# Designing a minibinder for the helix and strands of an ArsR-type protein

An arginine stands out at this site on the target, an HTH arsR-type domain-containing protein. It sits near the end of a helix, beside a pair of strands, and the 88-residue binder lies across both. All the structures and binding outcomes here are computed predictions, and none comes from an experiment.

Target sequence: MPRSTAVANPTPPAPPPEHAIDMLRDSAAQACAVLKAMAHEDRLLLLCQLTQGERNVGELETLVGLHQPSLSQHLGVLRDEGLVATRREGKYIYYRLASAEVVQIMRTLWSLYCGKALPPS

Starting binder: DPNEKVEYIREVLGKTYTFVWRAESPSSLLVFDENGNFLMMLQLDREDPDDIEAFFPSVDDEELIEELIKVAKELFDIIKEEYPEAFQ

In silico complex, binder last:
């Protein structure tokens, strides 16, 4: 059994602190929101491209093979959850990753499914 | 409902535009012309909710963009009243 194997002395372990489960619930809700925003093949590909650096919309369209309005819909979802951020440069809008958590999740996913680590941004 | 989709039709400078809102991306409106061509995405600014960030892939008419932004601000007020749960 890989679980903690604290073989019981007769004294049972102390119950967890009264508010521990509420803190775990808040963390789970936050993680769930991130996972829901990532749960689409096209959004994962967009996030992967953004680990490589900032991209404007035209670059993302070319790199991922998405067209409007689907590209805008996916970018909107990612932005609403705070996974990406924007800056304007003239008529171009550039997207960048805005979540260190997403970078780590993406590295794990690519390691598990692609056998390679993502390069550092 | 995260699949909720609502369309708003408005006349701007003598032409008809469709503004599409989806609960999945509550701060965003997609704008289409009367022929169904996608024109732009208008998003509420995360730091200044009275401001709208715009992406204009096929529009170079500054007056039209400004007027579409004004309509979007009105629409977001309506949407926030009708779907407050989407803006938690």
């Amino acid at each position: 059994m890989p679980r903690s194997t604290a073989v019981a002395n007769p004294t049972p372990p102390a119950p967890p602190p009264e508010h521990a489960i509420d803190m775990l619930r808040d963390s789970a809700a936050q993680a769930c929101a991130v996972l829901k925003a990532m749960a689409h093949e096209d959004r994962l590909l967009l996030l992967c491209q953004l680990t490589q650096g900032e991209r404007n919309v035209g670059e993302l369209e070319t790199l991922v093979g998405l067209h409007q309005p689907s590209l805008s819909q996916h970018l909107g979802v990612l932005r609403d959850e705070g996974l990406v951020a924007t800056r304007r440069e003239g008529k171009y809008i550039y997207y960048r990753l805005a979540s260190a958590e997403v970078v780590q999740i993406m590295r794990t996913l690519w390691s598990l499914y692609c056998g390679k680590a993502l390069p550092p941004s | 409902d995260p699949n909720e989709k609502v369309e708003y039709i408005r006349e701007v400078l003598g032409k008809t535009y469709t503004f599409v809102w989806r609960a999945e991306s509550p701060s965003s409106l997609l704008v289409f012309d009367e022929n169904g061509n996608f024109l732009m995405m208008l998003q509420l600014d995360r730091e200044d909710p009275d401001d709208i960030e715009a992406f204009f892939p096929s529009v170079d008419d500054e007056e039209l963009i400004e007027e579409l932004i004004k309509v979007a601000k009105e629409l977001f007020d309506i949407i926030k009243e009708e779907y407050p749960e989407a803006f938690q």

That arginine is target Arg79. Each round compares one binder mutation with the parent, meaning the best design so far, and a mutation carries forward only where I say so.

## Along the helix and the neighboring strands

Round 1 changes phenylalanine 38 to leucine, in a binder loop where the ring rests against target Gln68 and Pro69. With this mutation, the binder is predicted to hold the target far more loosely. No reliable bound arrangement emerges. Aromatic rings stack well on proline, and leucine probably cannot replace that flat surface.

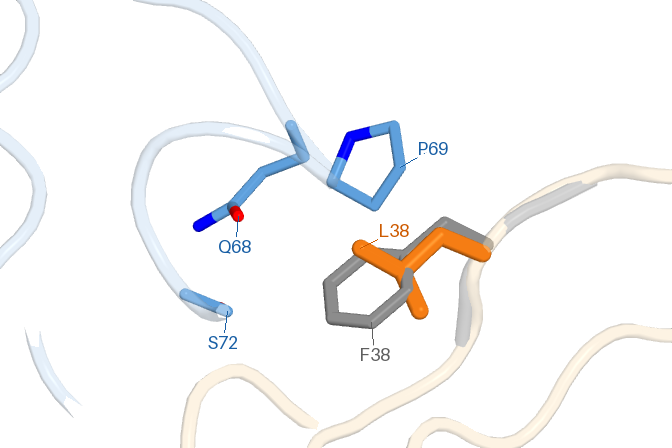
Phenylalanine 38 to leucine, overlaid on the parent's pose, with the old side chain gray, the new one orange, and target Gln68, Pro69 and Ser72 blue. Only one of the repeated predictions is pictured each time, with dashes for its possible hydrogen bonds; only those that persist from model to model count as bonds in the text.

Round 2 takes glutamate 53 to arginine, on the binder's fifth strand, where the glutamate hydrogen bonds to target Thr86. Compared with the parent, this binder shows a large loss of predicted affinity. Its placement becomes uncertain, plausibly because a long, positive side chain is unwelcome near target Arg79.

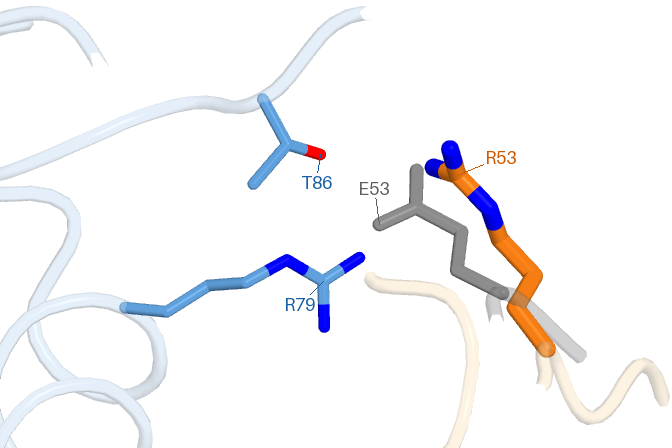
Glutamate 53 to arginine, with target Arg79 and Thr86.

Round 3 swaps arginine 22 to valine, at a second-strand position lying against target Gln73. So, variant versus parent: they are predicted to bind about the same. Valine only grazes Gln73, while binder Met41 and Gln43 pick up target Gly76, and binder Phe56 meets target Val57. Either the arginine contributes little or these contacts compensate.

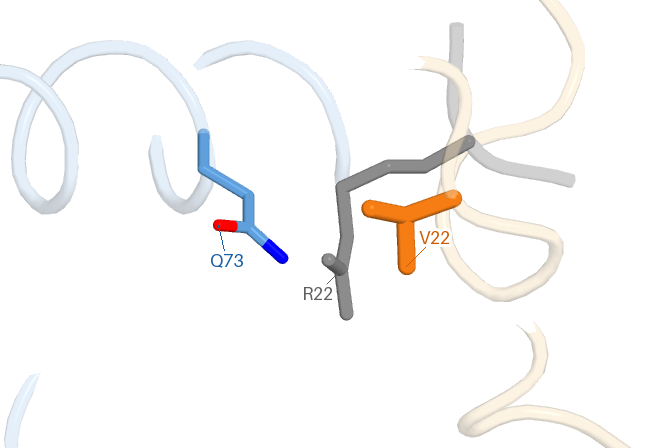
Arginine 22 to valine, with target Gln73.

Round 4 changes phenylalanine 56 to glycine, removing a loop ring that just brushes target Arg88. The variant is expected to bind about as well as the parent. Glycine makes only glancing contact with target Ile93, and target Arg79 loses its hydrogen bond to binder Leu44 and its packing with binder Arg46. The ring appears dispensable.

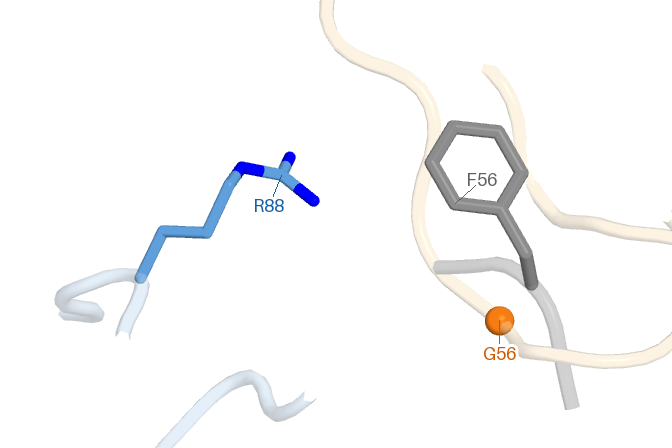
Phenylalanine 56 to glycine, with target Arg88.

## The loop over Val77 and the interface margins

Round 5 mutates glutamate 24 to valine, in the binder loop that leans on target Val77. The result is a much looser binder than the parent in the prediction. There is no dependable complex to inspect. Valine might seem a natural partner for another valine, but its short, branched side chain may lack the reach or strain the loop.

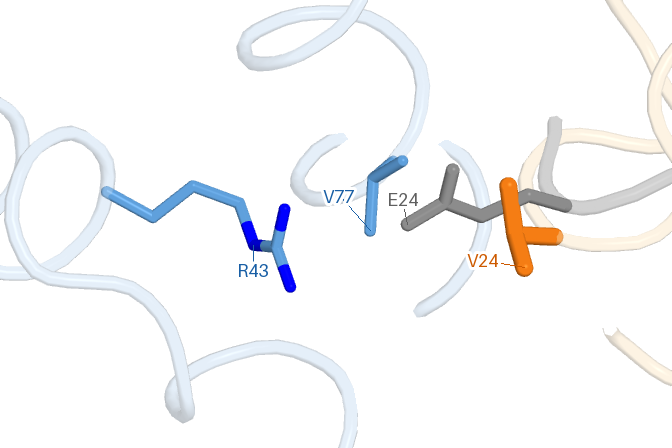
Glutamate 24 to valine, with target Arg43 and Val77.

Round 6 changes tryptophan 21 to arginine, at a second-strand position with no lasting target contact. With this substitution, the binder is predicted to bind more loosely. It cannot be placed with confidence, and interface contacts do not explain why. The tryptophan may support the binder's own fold.

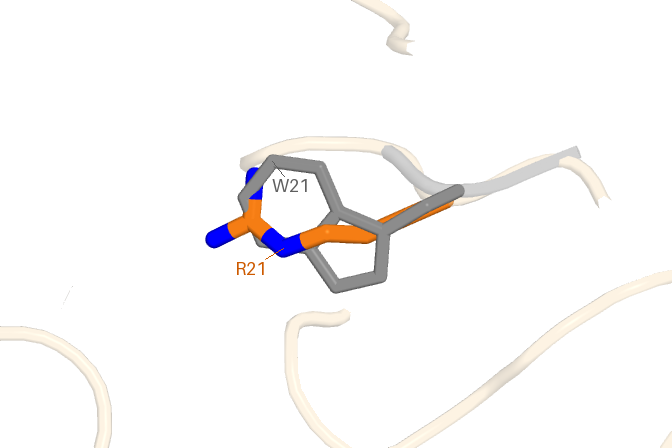
Tryptophan 21 to arginine, with no target residue near enough to draw.

Round 7 takes aspartate 60 to asparagine, neutralizing a loop residue that forms a salt bridge with target Lys91. Relative to the parent, predicted affinity is essentially unchanged. Asn60 has no steady partner, while binder Phe55 gains contact with target Tyr95. Exposed salt bridges compete with water, which may make this one cheap to lose.

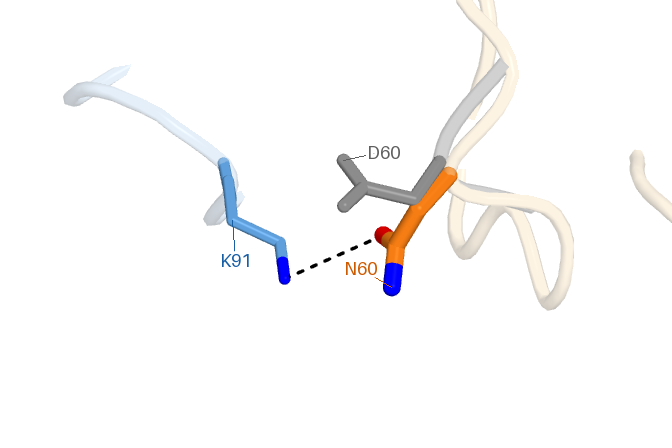
Aspartate 60 to asparagine, with target Lys91.

Round 8 changes serine 25 to asparagine. This loop serine touches target Val77 and hydrogen bonds to target Asp80 and the backbone of Gly76. So, against the parent, the variant's modelled binding is far weaker. No convincing bound structure remains. Serine's small hydroxyl probably fits close against the helix, where an amide has too little room.

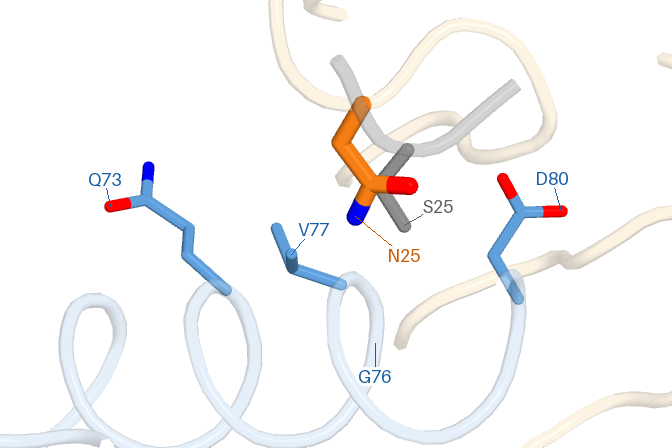
Serine 25 to asparagine, with target Gln73, Gly76, Val77 and Asp80.

Round 9 mutates glutamate 24 to aspartate, keeping the charge while shortening the side chain that touches target Val77. By prediction, the variant should bind less tightly than the parent. Its position on the target is unresolved. Charge alone seems insufficient, and the missing methylene may be needed to reach Val77.

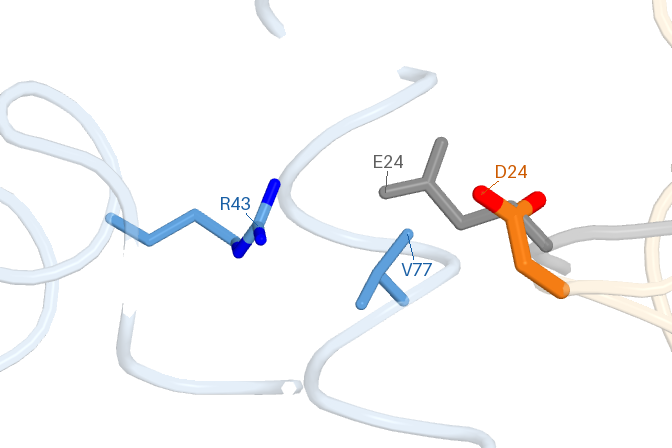
Glutamate 24 to aspartate, with target Arg43 and Val77.

## The strand facing Thr86, Ile93 and Tyr95

Round 10 changes phenylalanine 55 to asparagine, on the fifth strand, where the ring lies against target Val57 and Ile93. The resulting design is predicted to be a tighter binder than the parent, and it becomes the new parent. Asn55 still touches Ile93 and adds a hydrogen bond to target Tyr95, while binder Phe38 gains contact with target Ser72. A compact partner for the tyrosine hydroxyl apparently suits this spot better than hydrophobic bulk.

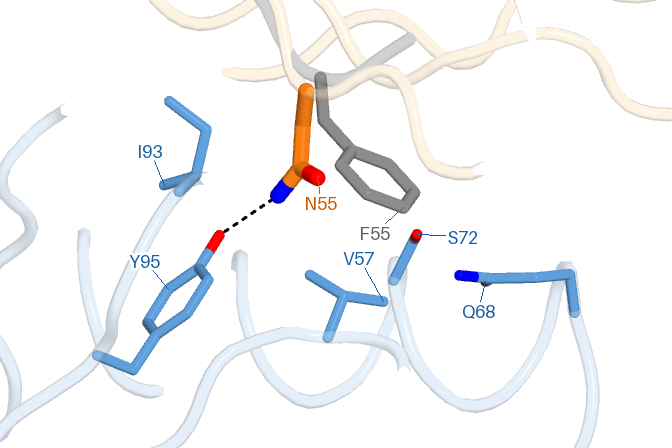
Phenylalanine 55 to asparagine, with target Val57, Gln68, Ser72, Ile93 and Tyr95.

Round 11 takes glutamate 53 to glutamine. In this parent, the glutamate forms a salt bridge with target Arg79, hydrogen bonds to Thr86 and touches Ile93. With glutamine, the binder is predicted to grip the target more tightly, and the mutation is kept. Of those contacts, only the Thr86 bond remains, so they do not explain the gain. Perhaps a neutral amide costs less to withdraw from water than a carboxylate.

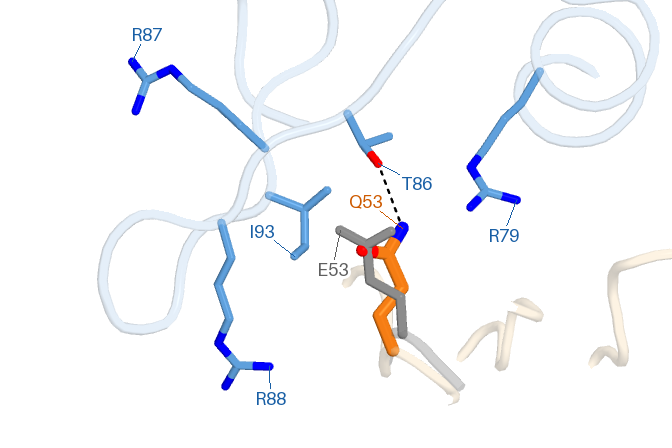
Glutamate 53 to glutamine, with target Arg79, Thr86, Arg87, Arg88 and Ile93.

Round 12 changes glutamine 53 to aspartate, replacing the partner of target Thr86 with a shorter, charged residue. In comparison to the parent, this binder shows a loss of computed affinity. Asp53 pairs with target Arg79 but gives up Thr86. Taken with the other variants here, that suggests reaching the threonine matters more than complementing the arginine's charge.

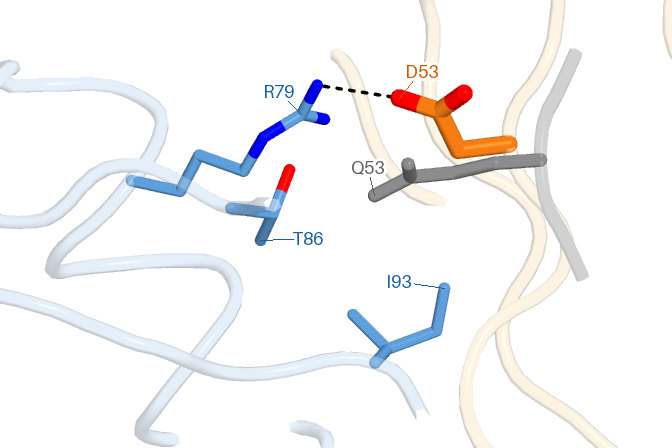
Glutamine 53 to aspartate, with target Arg79, Thr86 and Ile93.

## The helix face and its seam with the strands

Round 13 mutates phenylalanine 38 to asparagine, where the loop ring covers target Gln68 and Pro69. So, variant versus parent: the variant is predicted to bind far more weakly. It yields no trustworthy complex. Since a hydrophobic and a polar replacement both fare badly, the ring's size and shape are probably what count.

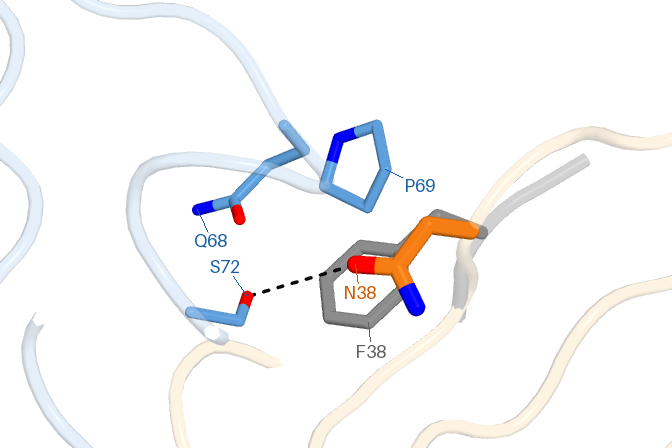
Phenylalanine 38 to asparagine, with target Gln68, Pro69 and Ser72.

Round 14 changes glutamine 43 to methionine, on the binder's fourth strand. The glutamine lies along target Arg79 and hydrogen bonds to Tyr95. This variant is expected to bind more tightly than the parent, and it carries forward. Met43 nestles against target Arg79, Thr86 and Ile93, where a flexible nonpolar chain likely fills the seam better.

Other contacts shift too. Binder Ser25 gains hydrogen bonds to target Gly76 and Asp80 but leaves Val77, binder Arg46 loses its bond to the target's Arg79 backbone, and binder Phe56 comes away from target Val57.

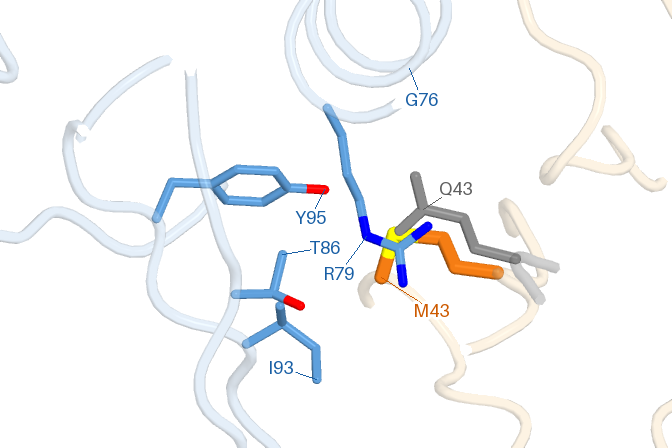
Glutamine 43 to methionine, with target Gly76, Arg79, Thr86, Ile93 and Tyr95.

Round 15 takes glutamate 24 to glutamine, removing the charge beside target Val77 while preserving length. The result is modelled to be about as tight a binder as the parent. Gln24 still rests on Val77, joined by binder Ser25. Set beside valine and aspartate, this points to length and shape as the requirement, with charge optional.

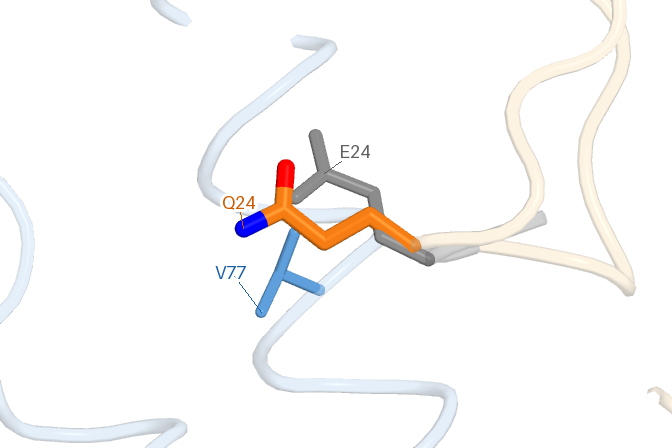
Glutamate 24 to glutamine, with target Val77.

Round 16 changes methionine 41 to glutamine, where the fourth strand sits over target Ser72 and Gly76. With this mutation, the binder is predicted to bind much like the parent. Gln41 stays against Ser72 and hydrogen bonds to its backbone, but no longer touches Gly76.

Binder Ser25 trades its bonds to target Gly76 and Asp80 for contact with Val77, and binder Met43 leaves target Thr86. Binder Arg46 regains the backbone of target Arg79, though their positive charges draw close. The gains and losses may simply cancel.

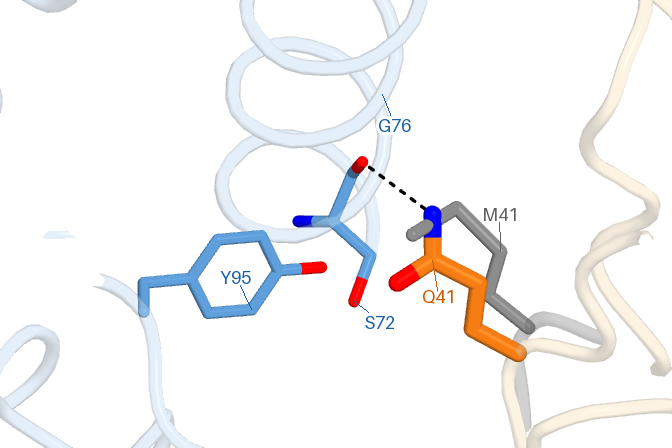
Methionine 41 to glutamine, with target Ser72, Gly76 and Tyr95.

Round 17 mutates asparagine 55 to methionine. In this parent, the asparagine touches target Val57 and hydrogen bonds to Tyr95. Compared with the parent, the methionine variant shows a large drop in predicted affinity. Met55 spreads over target Val57, Ser72, Ile93 and Tyr95, but without the hydrogen bond.

Meanwhile, binder Met43 loses target Thr86 and Ile93, binder Arg46 exchanges its salt bridge with target Asp80 for a bond to the Arg79 backbone, and binder Ser25 touches target Val77. Like phenylalanine, methionine offers the tyrosine hydroxyl no good partner, and it may also crowd Met43 out of the seam.

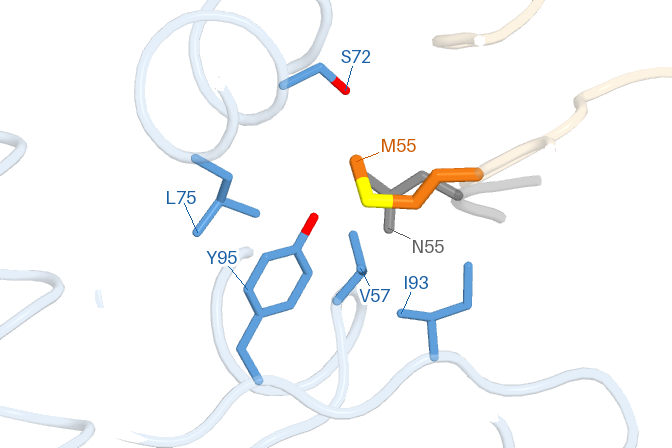
Asparagine 55 to methionine, with target Val57, Ser72, Leu75, Ile93 and Tyr95.

## The interface as a whole

The best design in the series comes from round 14. It combines phenylalanine 55 to asparagine, glutamate 53 to glutamine and glutamine 43 to methionine. It is predicted to bind far better than the start, with a confidently modelled interface.

Final binder: DPNEKVEYIREVLGKTYTFVWRAESPSSLLVFDENGNFLMMLMLDREDPDDIQANFPSVDDEELIEELIKVAKELFDIIKEEYPEAFQ

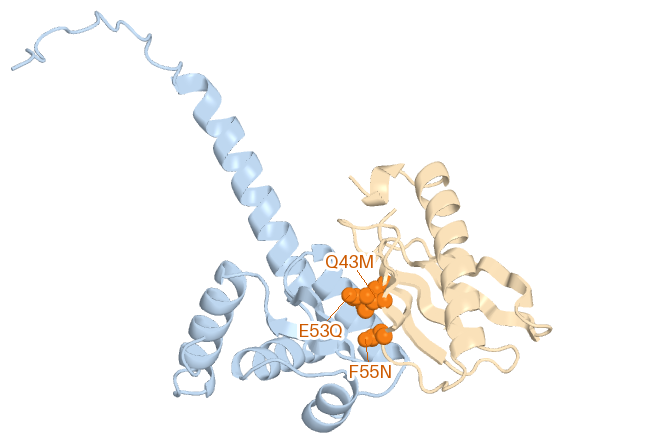
The final complex, with the target pale blue, the binder pale orange and the side chains that differ from the start as orange spheres.

Along the target helix, the predictions favor an aromatic ring at binder position 38 against target Pro69, a small serine at 25 bonding to target Gly76 and Asp80, and glutamate or glutamine at 24 reaching target Val77. In the final model, binder Pro26, Ser27 and Arg46 also engage Asp80, and binder Asp51 pairs with target Arg88, though none of these positions is tested.

Toward the target strands, they favor methionine at binder position 43 between target Arg79 and Ile93, neutral glutamine at 53 for target Thr86, and compact asparagine at 55 for target Tyr95. Binder positions 22, 41, 56 and 60 each tolerate the substitution tried, while binder Trp21 seems worth keeping despite having no steady target contact.

The predictions argue against removing the ring at 38, enlarging 25, shortening 24, putting arginine or aspartate at 53, or filling 55 with hydrophobic bulk.